# Nanobody variants against a Thermotoga heavy metal resistance regulator

The nanobody covered a largely helical surface of its target, a heavy metal resistance transcriptional regulator from Thermotoga. There, a patch of leucine and isoleucine lay among charged side chains, with strands and loops along one edge. Every structure and outcome here was predicted, and none rests on a binding measurement.

Target sequence: MKLHELFHILSNETRLKILTLLLEKEMCVCQILASIGTTQPNISQHLHVLKNHGIVKSRREDSFVYYSIDERFLEKYPFLITILERARKEYGVKAVNSCSLQNLSNKE

Starting nanobody: QLQLVESGGGLVQAGGSLRLSCTASGSRKVMGWFRQGPGKEREFVAYILTRKGVTYYADSVKGRFTISRDNAKNTLYLQMNSLKSEDTAVYYCAAGSTLGPRNAVWGKGTRVTVSS

A model of the two together, with the target as the first chain:
């Protein structure tokens, strides 16, 4: 991926918020939604953009899909760690580890 | 199959230093440290991406803690400097293909107590 394409993808506030959460651990769509407070279709759209560009990866476990940052992405662009740390401080988004709606989430 | 054994925990005065070790029977794509303080949830401390040695730290420890790995010994380290009472916790070594708690293998933990 060319560098200007990467910055275009990262210019979205919601995608930056998602990445700040995933920097520390994997999360399912329900947990991400509960942490950020936007609609599920919006979150799913952003996750698909990030996945299609190799920024995040996904795995299925039972009825949930979990997302994490692709480790090769961080290895290719290690300078982004500093940028994401600043974004985390700026947005102040806190990970929600539980979600009362988990049974209704992410059943694509 | 993969086994992780932490060591190096103990009692230390505030402002002091301590080095934790985690001996691993193998390696994974991501290795790291988590901690659980009294009455708190387990929280992220630091990780290292084993292929290229890229590191990442929680805000609360950045600049004070250093994660490193000795590939020859399959040993992960956490050098903890300028310790504060809020660093008191059980520290866990973790390894996996992701940082997810259900996807990683965890050690038994080593207790760190920071006294005034």

Numbering runs sequentially along each chain, without an antibody scheme. All mutations were in the binder, and target residues are labelled as such. Each candidate was built on and compared with the reference, the best design so far, which at first was the starting nanobody.

## The binding loops and the target helices

The first candidate combined Val54 to Trp, in the CDR2 loop, with Thr98 to Lys, in CDR3; its predicted interaction lost strength against the reference. Val54 had rested against target Glu75, while Thr98 had hydrogen-bonded to target Glu26 and touched target Ser68. The variant could not be placed reliably. Either longer side chain may have crowded its site, and neither was kept.

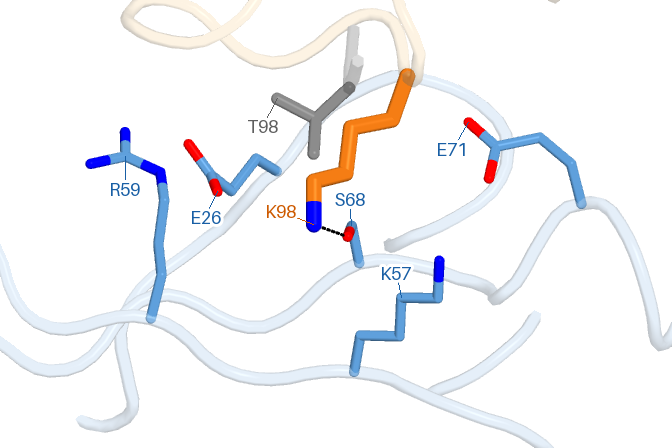
Thr98 to Lys, with the old side chain gray, the new one orange, and target residues including Glu26 and Ser68 blue. The close-ups each come from a single predicted structure, whose polar contacts are dashed; a bond that most other predictions lack is treated as absent in the text.

Tyr56 to Val, just past CDR2, likely made a poorer binder than the reference. The tyrosine had lain against target Leu23, Ile81 and Glu85 and hydrogen-bonded to target Arg88. No trustworthy complex emerged with valine, which may have been too short to reach that partly hydrophobic patch.

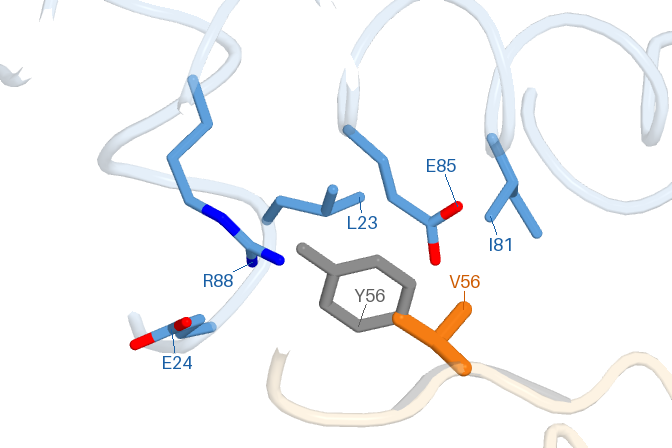
Tyr56 to Val, laid onto the earlier pose, near target Leu23, Ile81, Glu85 and Arg88.

Leu49 to Val, in CDR2, was flagged for a predicted loss of affinity. Leucine had fitted against target Glu71, Leu74 and Glu75. The variant's placement was uncertain, but removing a carbon and moving the branch toward the backbone plausibly loosened that fit. Leu49 stayed.

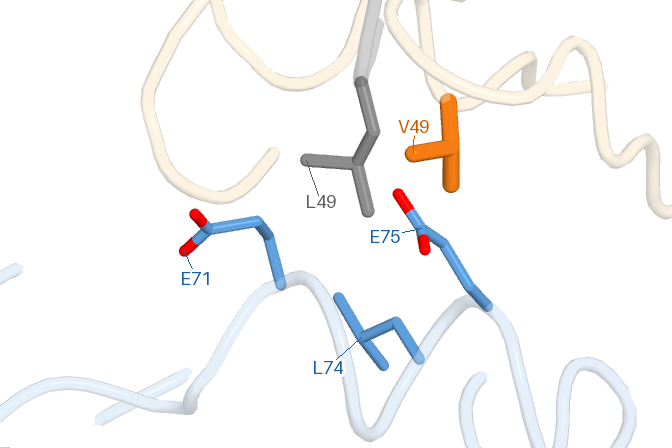
Leu49 to Val beside target Glu71, Leu74 and Glu75.

The Arg51 to Glu variant was expected to lose affinity. This CDR2 arginine had formed a salt bridge with target Glu75, despite lying near the like-charged target Arg72. No dependable pose resulted. The charge reversal probably turned attraction to target Glu75 into repulsion, outweighing any relief near target Arg72.

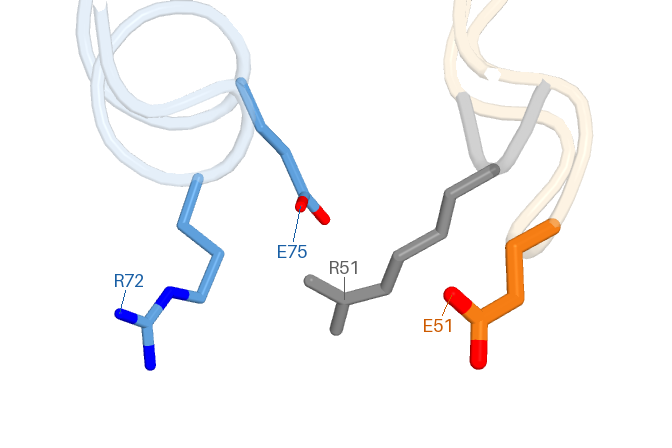
Arg51 to Glu beside target Arg72 and Glu75.

With Arg51 to Gln and Val54 to Tyr together, computed affinity decreased, leaving the starting design as the reference. Both original residues had touched target Glu75, and the new contacts could not be resolved. Neutral glutamine cannot form a salt bridge and tyrosine needs more room than valine, so either could have been responsible.

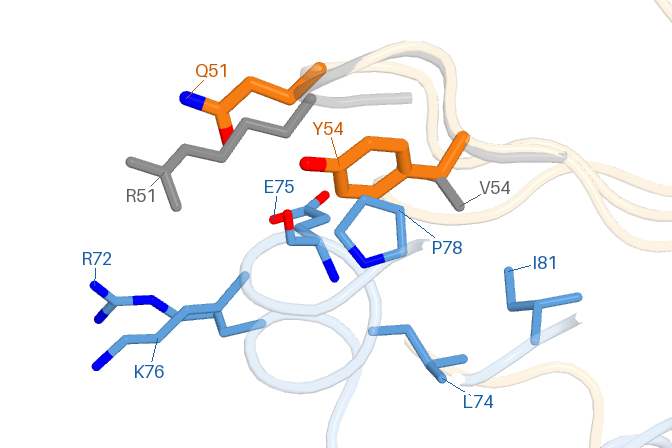
Arg51 to Gln and Val54 to Tyr, laid onto the earlier pose, near target Arg72, Glu75 and Ile81.

With Tyr56 to Leu, the modelled interaction gained greatly in strength, and this candidate became the reference. Leucine gave up the hydrogen bond to target Arg88 and only brushed target Leu23, Leu74, Ile81 and Glu85. Elsewhere, binder Tyr47 gained packing against target Glu24 and a hydrogen bond to its backbone, binder Tyr57 gained a backbone hydrogen bond to target Arg88, and binder Asn103 left target Arg59. Leucine's own light contacts did not explain so large a gain; it may have let its neighbours settle more favorably.

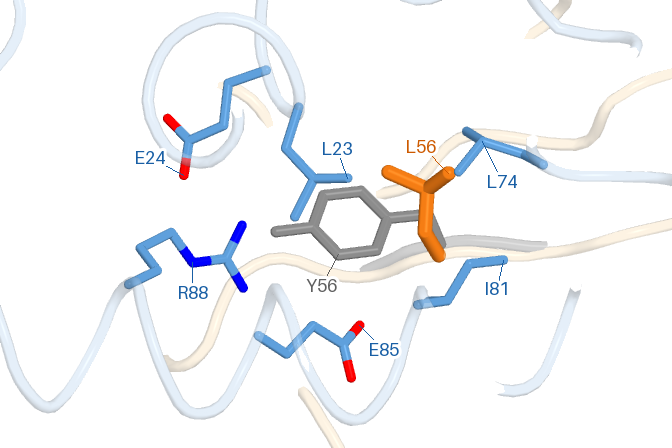
Tyr56 to Leu among target Leu23, Leu74, Ile81, Glu85 and Arg88.

## CDR3 and its surroundings

Ser97 to Asp, Leu99 to Val and Arg102 to Gly, all in CDR3, likely made a better binder, and all were carried forward. Position 97 kept its backbone hydrogen bond to target Lys57, now with a complementary charge. Leu99 had touched target Leu23 and shared a backbone hydrogen bond with target Glu26, whereas valine grazed these and nearby residues. Glycine gave up arginine's salt bridge to target Glu61, backbone hydrogen bond to target Glu26 and contact with target Tyr66, but removed a positive charge beside target Arg59. Binder Leu56 also settled against target Leu23. Better charge balance may have helped, though no mutation could be credited alone.

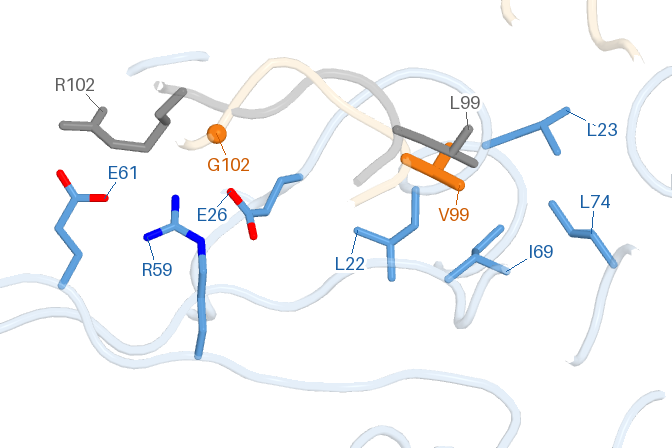
Leu99 to Val and Arg102 to Gly near target Leu23, Glu26, Arg59 and Glu61.

Arg51 to Tyr, Val54 to Tyr and Val99 to Trp were together flagged for a large predicted affinity loss. No reliable complex was obtained. The salt bridge from Arg51 to target Glu75 was no longer possible, and bulky rings replaced one valine against that glutamate and another near target Leu22 and Ile69. Lost attraction and crowding were both plausible causes.

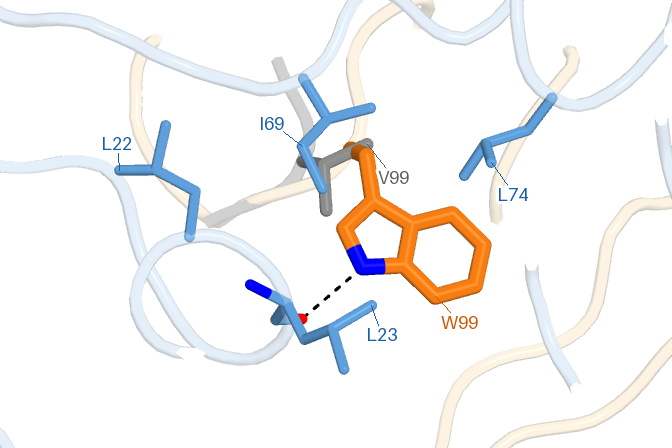
Val99 to Trp beside target Leu22, Leu23, Ile69 and Leu74.

The candidate with Lys29 to Pro, in CDR1, and Gly102 to Arg was expected to lose affinity and was set aside. Lysine had made a salt bridge with target Glu71, which proline hardly reached. Arginine recovered its contacts with target Glu26, Glu61 and Tyr66, but again sat near the positive target Arg59. Restoring one salt bridge apparently did not offset the pair's costs.

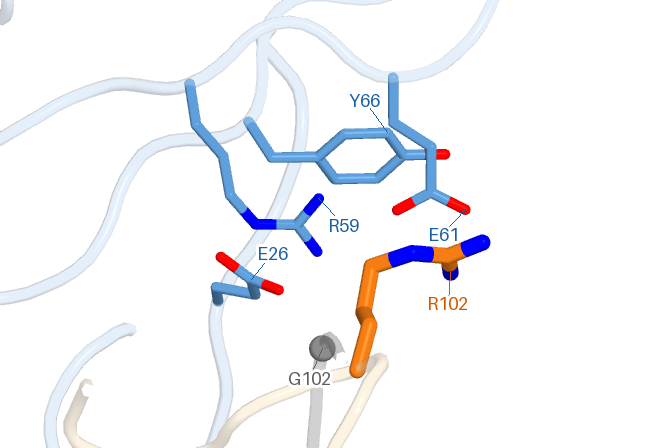
Gly102 to Arg near target Glu26, Arg59, Glu61 and Tyr66.

With Tyr47 to His, just before CDR2, and Pro101 to Leu, in CDR3, predicted affinity increased, and both entered the reference. Tyr47 by then only skimmed target Leu23; histidine lightly met target Leu23 and Glu24. Neither residue at 101 held a steady target contact, although binder Thr98 gained packing against target Glu26. These contacts explained little, and an indirect effect on loop shape was one possibility.

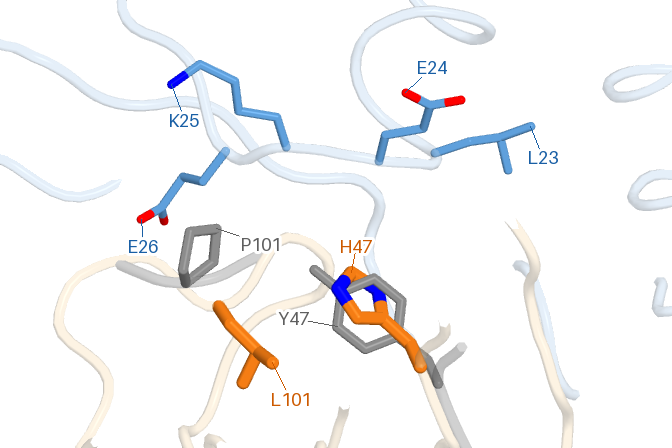
Tyr47 to His and Pro101 to Leu, with target Leu23, Glu24, Lys25 and Glu26.

## Around target Leu74

With Lys52 to Phe and Val99 to Ile, the computed interaction was weaker than the reference's. Position 52, in CDR2, still leaned on target Glu75 but no longer offered an opposite charge. Valine had rested on target Glu71; isoleucine also reached target Ile69 and Leu74, while binder Leu49 lost its contact with the latter. The added packing may thus have come at a neighbour's expense.

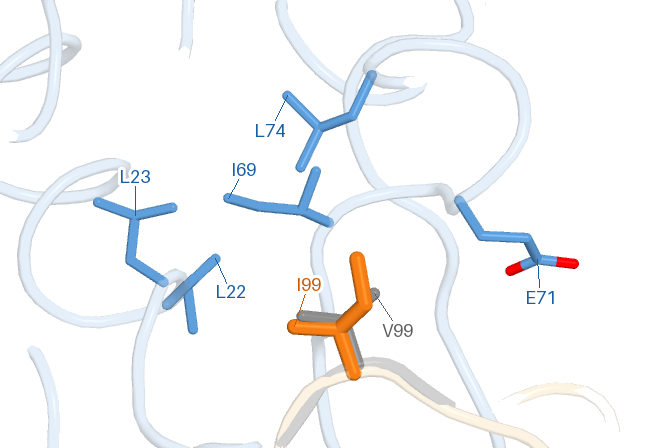
Val99 to Ile beside target Ile69, Glu71 and Leu74.

Leu56 to Pro likely made a far poorer binder. In the reference, leucine nestled against target Leu74 and Ile81, whereas the variant found no convincing pose. Proline has less reach, lacks a backbone NH and restricts the chain, so it may have disturbed both the packing and the binder's strand.

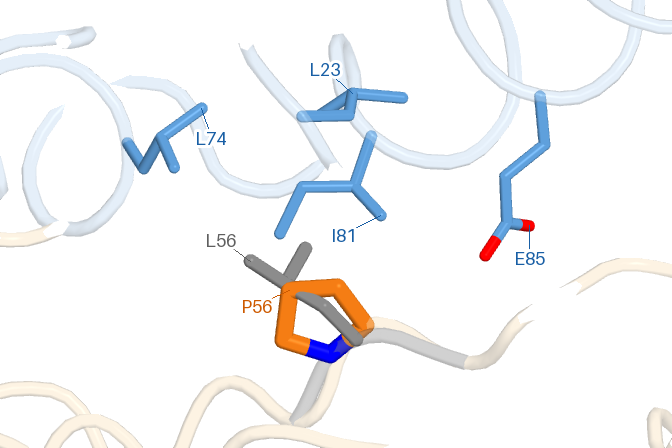
Leu56 to Pro, laid onto the earlier pose, near target Leu74 and Ile81.

Val99 to Glu drew a flag for a large loss of predicted affinity. The variant could not be positioned with confidence. An acid here would probably repel target Glu71, which valine had touched, and be poorly solvated beside the target's hydrophobic side chains. Val99 stayed.

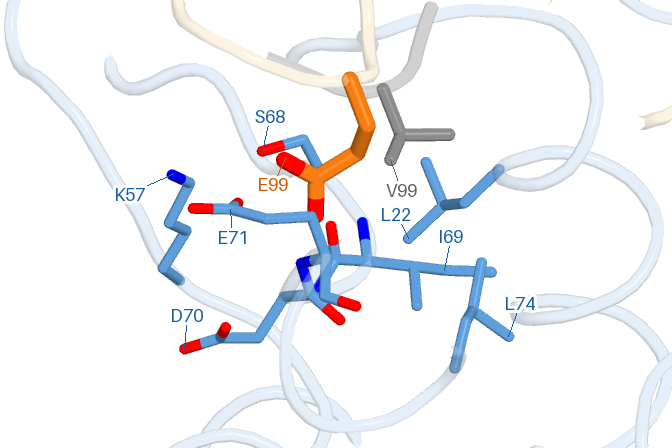
Val99 to Glu, laid onto the earlier pose, near target Ile69, Glu71 and Leu74.

The variant combining Leu56 to Phe, Gly100 to Leu and Gly102 to Ala was expected to lose much affinity. Its binding geometry remained unclear. A rigid ring replaced the leucine against target Leu74 and Ile81, and both glycines, which had lain lightly against target Glu26, acquired side chains. Crowding or reduced CDR3 flexibility could have accounted for the result.

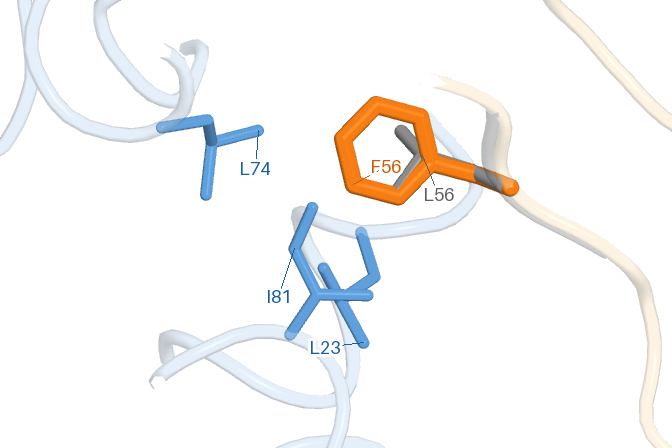
Leu56 to Phe, laid onto the earlier pose, near target Leu23, Leu74 and Ile81.

With Leu49 to Ile and Leu56 to Gly, modelled affinity fell sharply. Isoleucine kept the contacts with target Glu71 and Leu74 and added target Glu75, while glycine scarcely met target Ile81 and Glu85. Binder Val54, Tyr57 and Val99 gained contacts with target Ile81, Glu85 and Leu23, respectively. Losing the Leu56 side chain seemed the likelier cause, although this candidate did not isolate it.

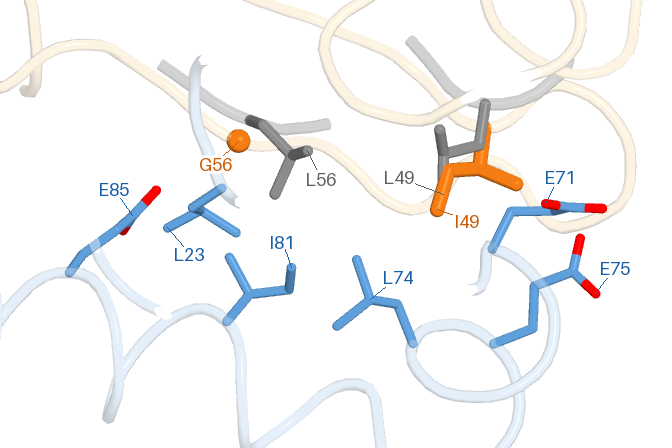
Leu49 to Ile and Leu56 to Gly near target Glu71, Leu74, Glu75 and Ile81.

With Lys52 to Ser, Leu56 to Tyr and Val99 to Leu, the predicted interaction was far weaker than the reference's. Serine still touched target Glu75, tyrosine regained its original contacts, including the hydrogen bond to target Arg88, and position 99 shifted from target Glu71 to target Ile69. Binder Leu49 traded target Leu74 for target Glu75, against which binder Arg51 and Val54 stopped packing. The result fitted the earlier preference for leucine at 56, though all three mutations may have contributed.

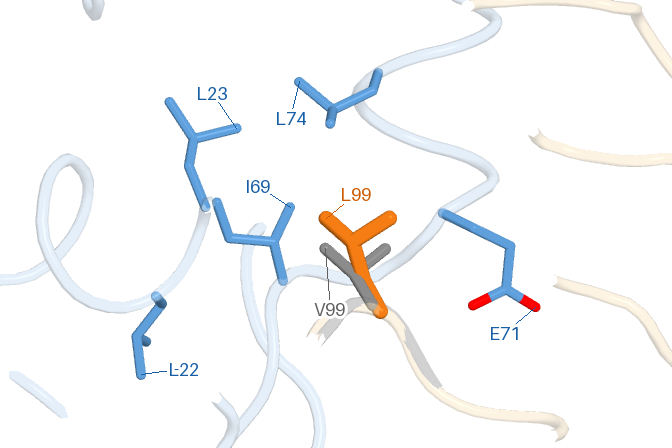
Val99 to Leu beside target Ile69, Glu71 and Leu74.

## The whole interface

The best design overall was the candidate that added His47 and Leu101 to Leu56, Asp97, Val99 and Gly102. It was predicted to bind far better than the starting nanobody, with a confidently modelled interface.

Final nanobody: QLQLVESGGGLVQAGGSLRLSCTASGSRKVMGWFRQGPGKEREFVAHILTRKGVTLYADSVKGRFTISRDNAKNTLYLQMNSLKSEDTAVYYCAAGDTVGLGNAVWGKGTRVTVSS

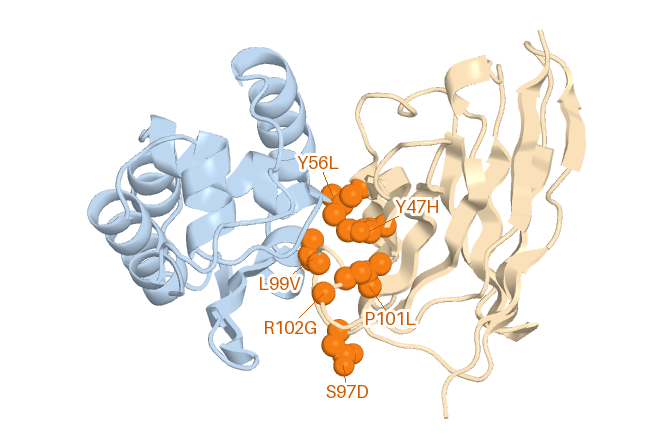
The final complex, with the target pale blue, the binder pale orange, and side chains that differ from the start as orange spheres.

The predictions favored medium-sized aliphatic side chains at the centre: Leu56 against target Leu74 and Ile81, Leu49 against target Glu71 and Leu74, and a compact Val99 beside target Glu71. Around them they favored complementary charges, with binder Lys29, Arg51, Lys62 and Asp59 paired with target Glu71, Glu75, Glu85 and Arg88, respectively, though only Arg51 was tested alone. The small polar Thr98 held target Glu26, and glycine at 102 was favored as part of a group.

The predictions disfavored acids at 51 or 99, valine at 49, and valine, proline or tyrosine at 56. Aromatic rings at 54 and larger residues at 99 also fared poorly, though always alongside other mutations. Overall, they favored matching size and charge to each site over simply adding contacts.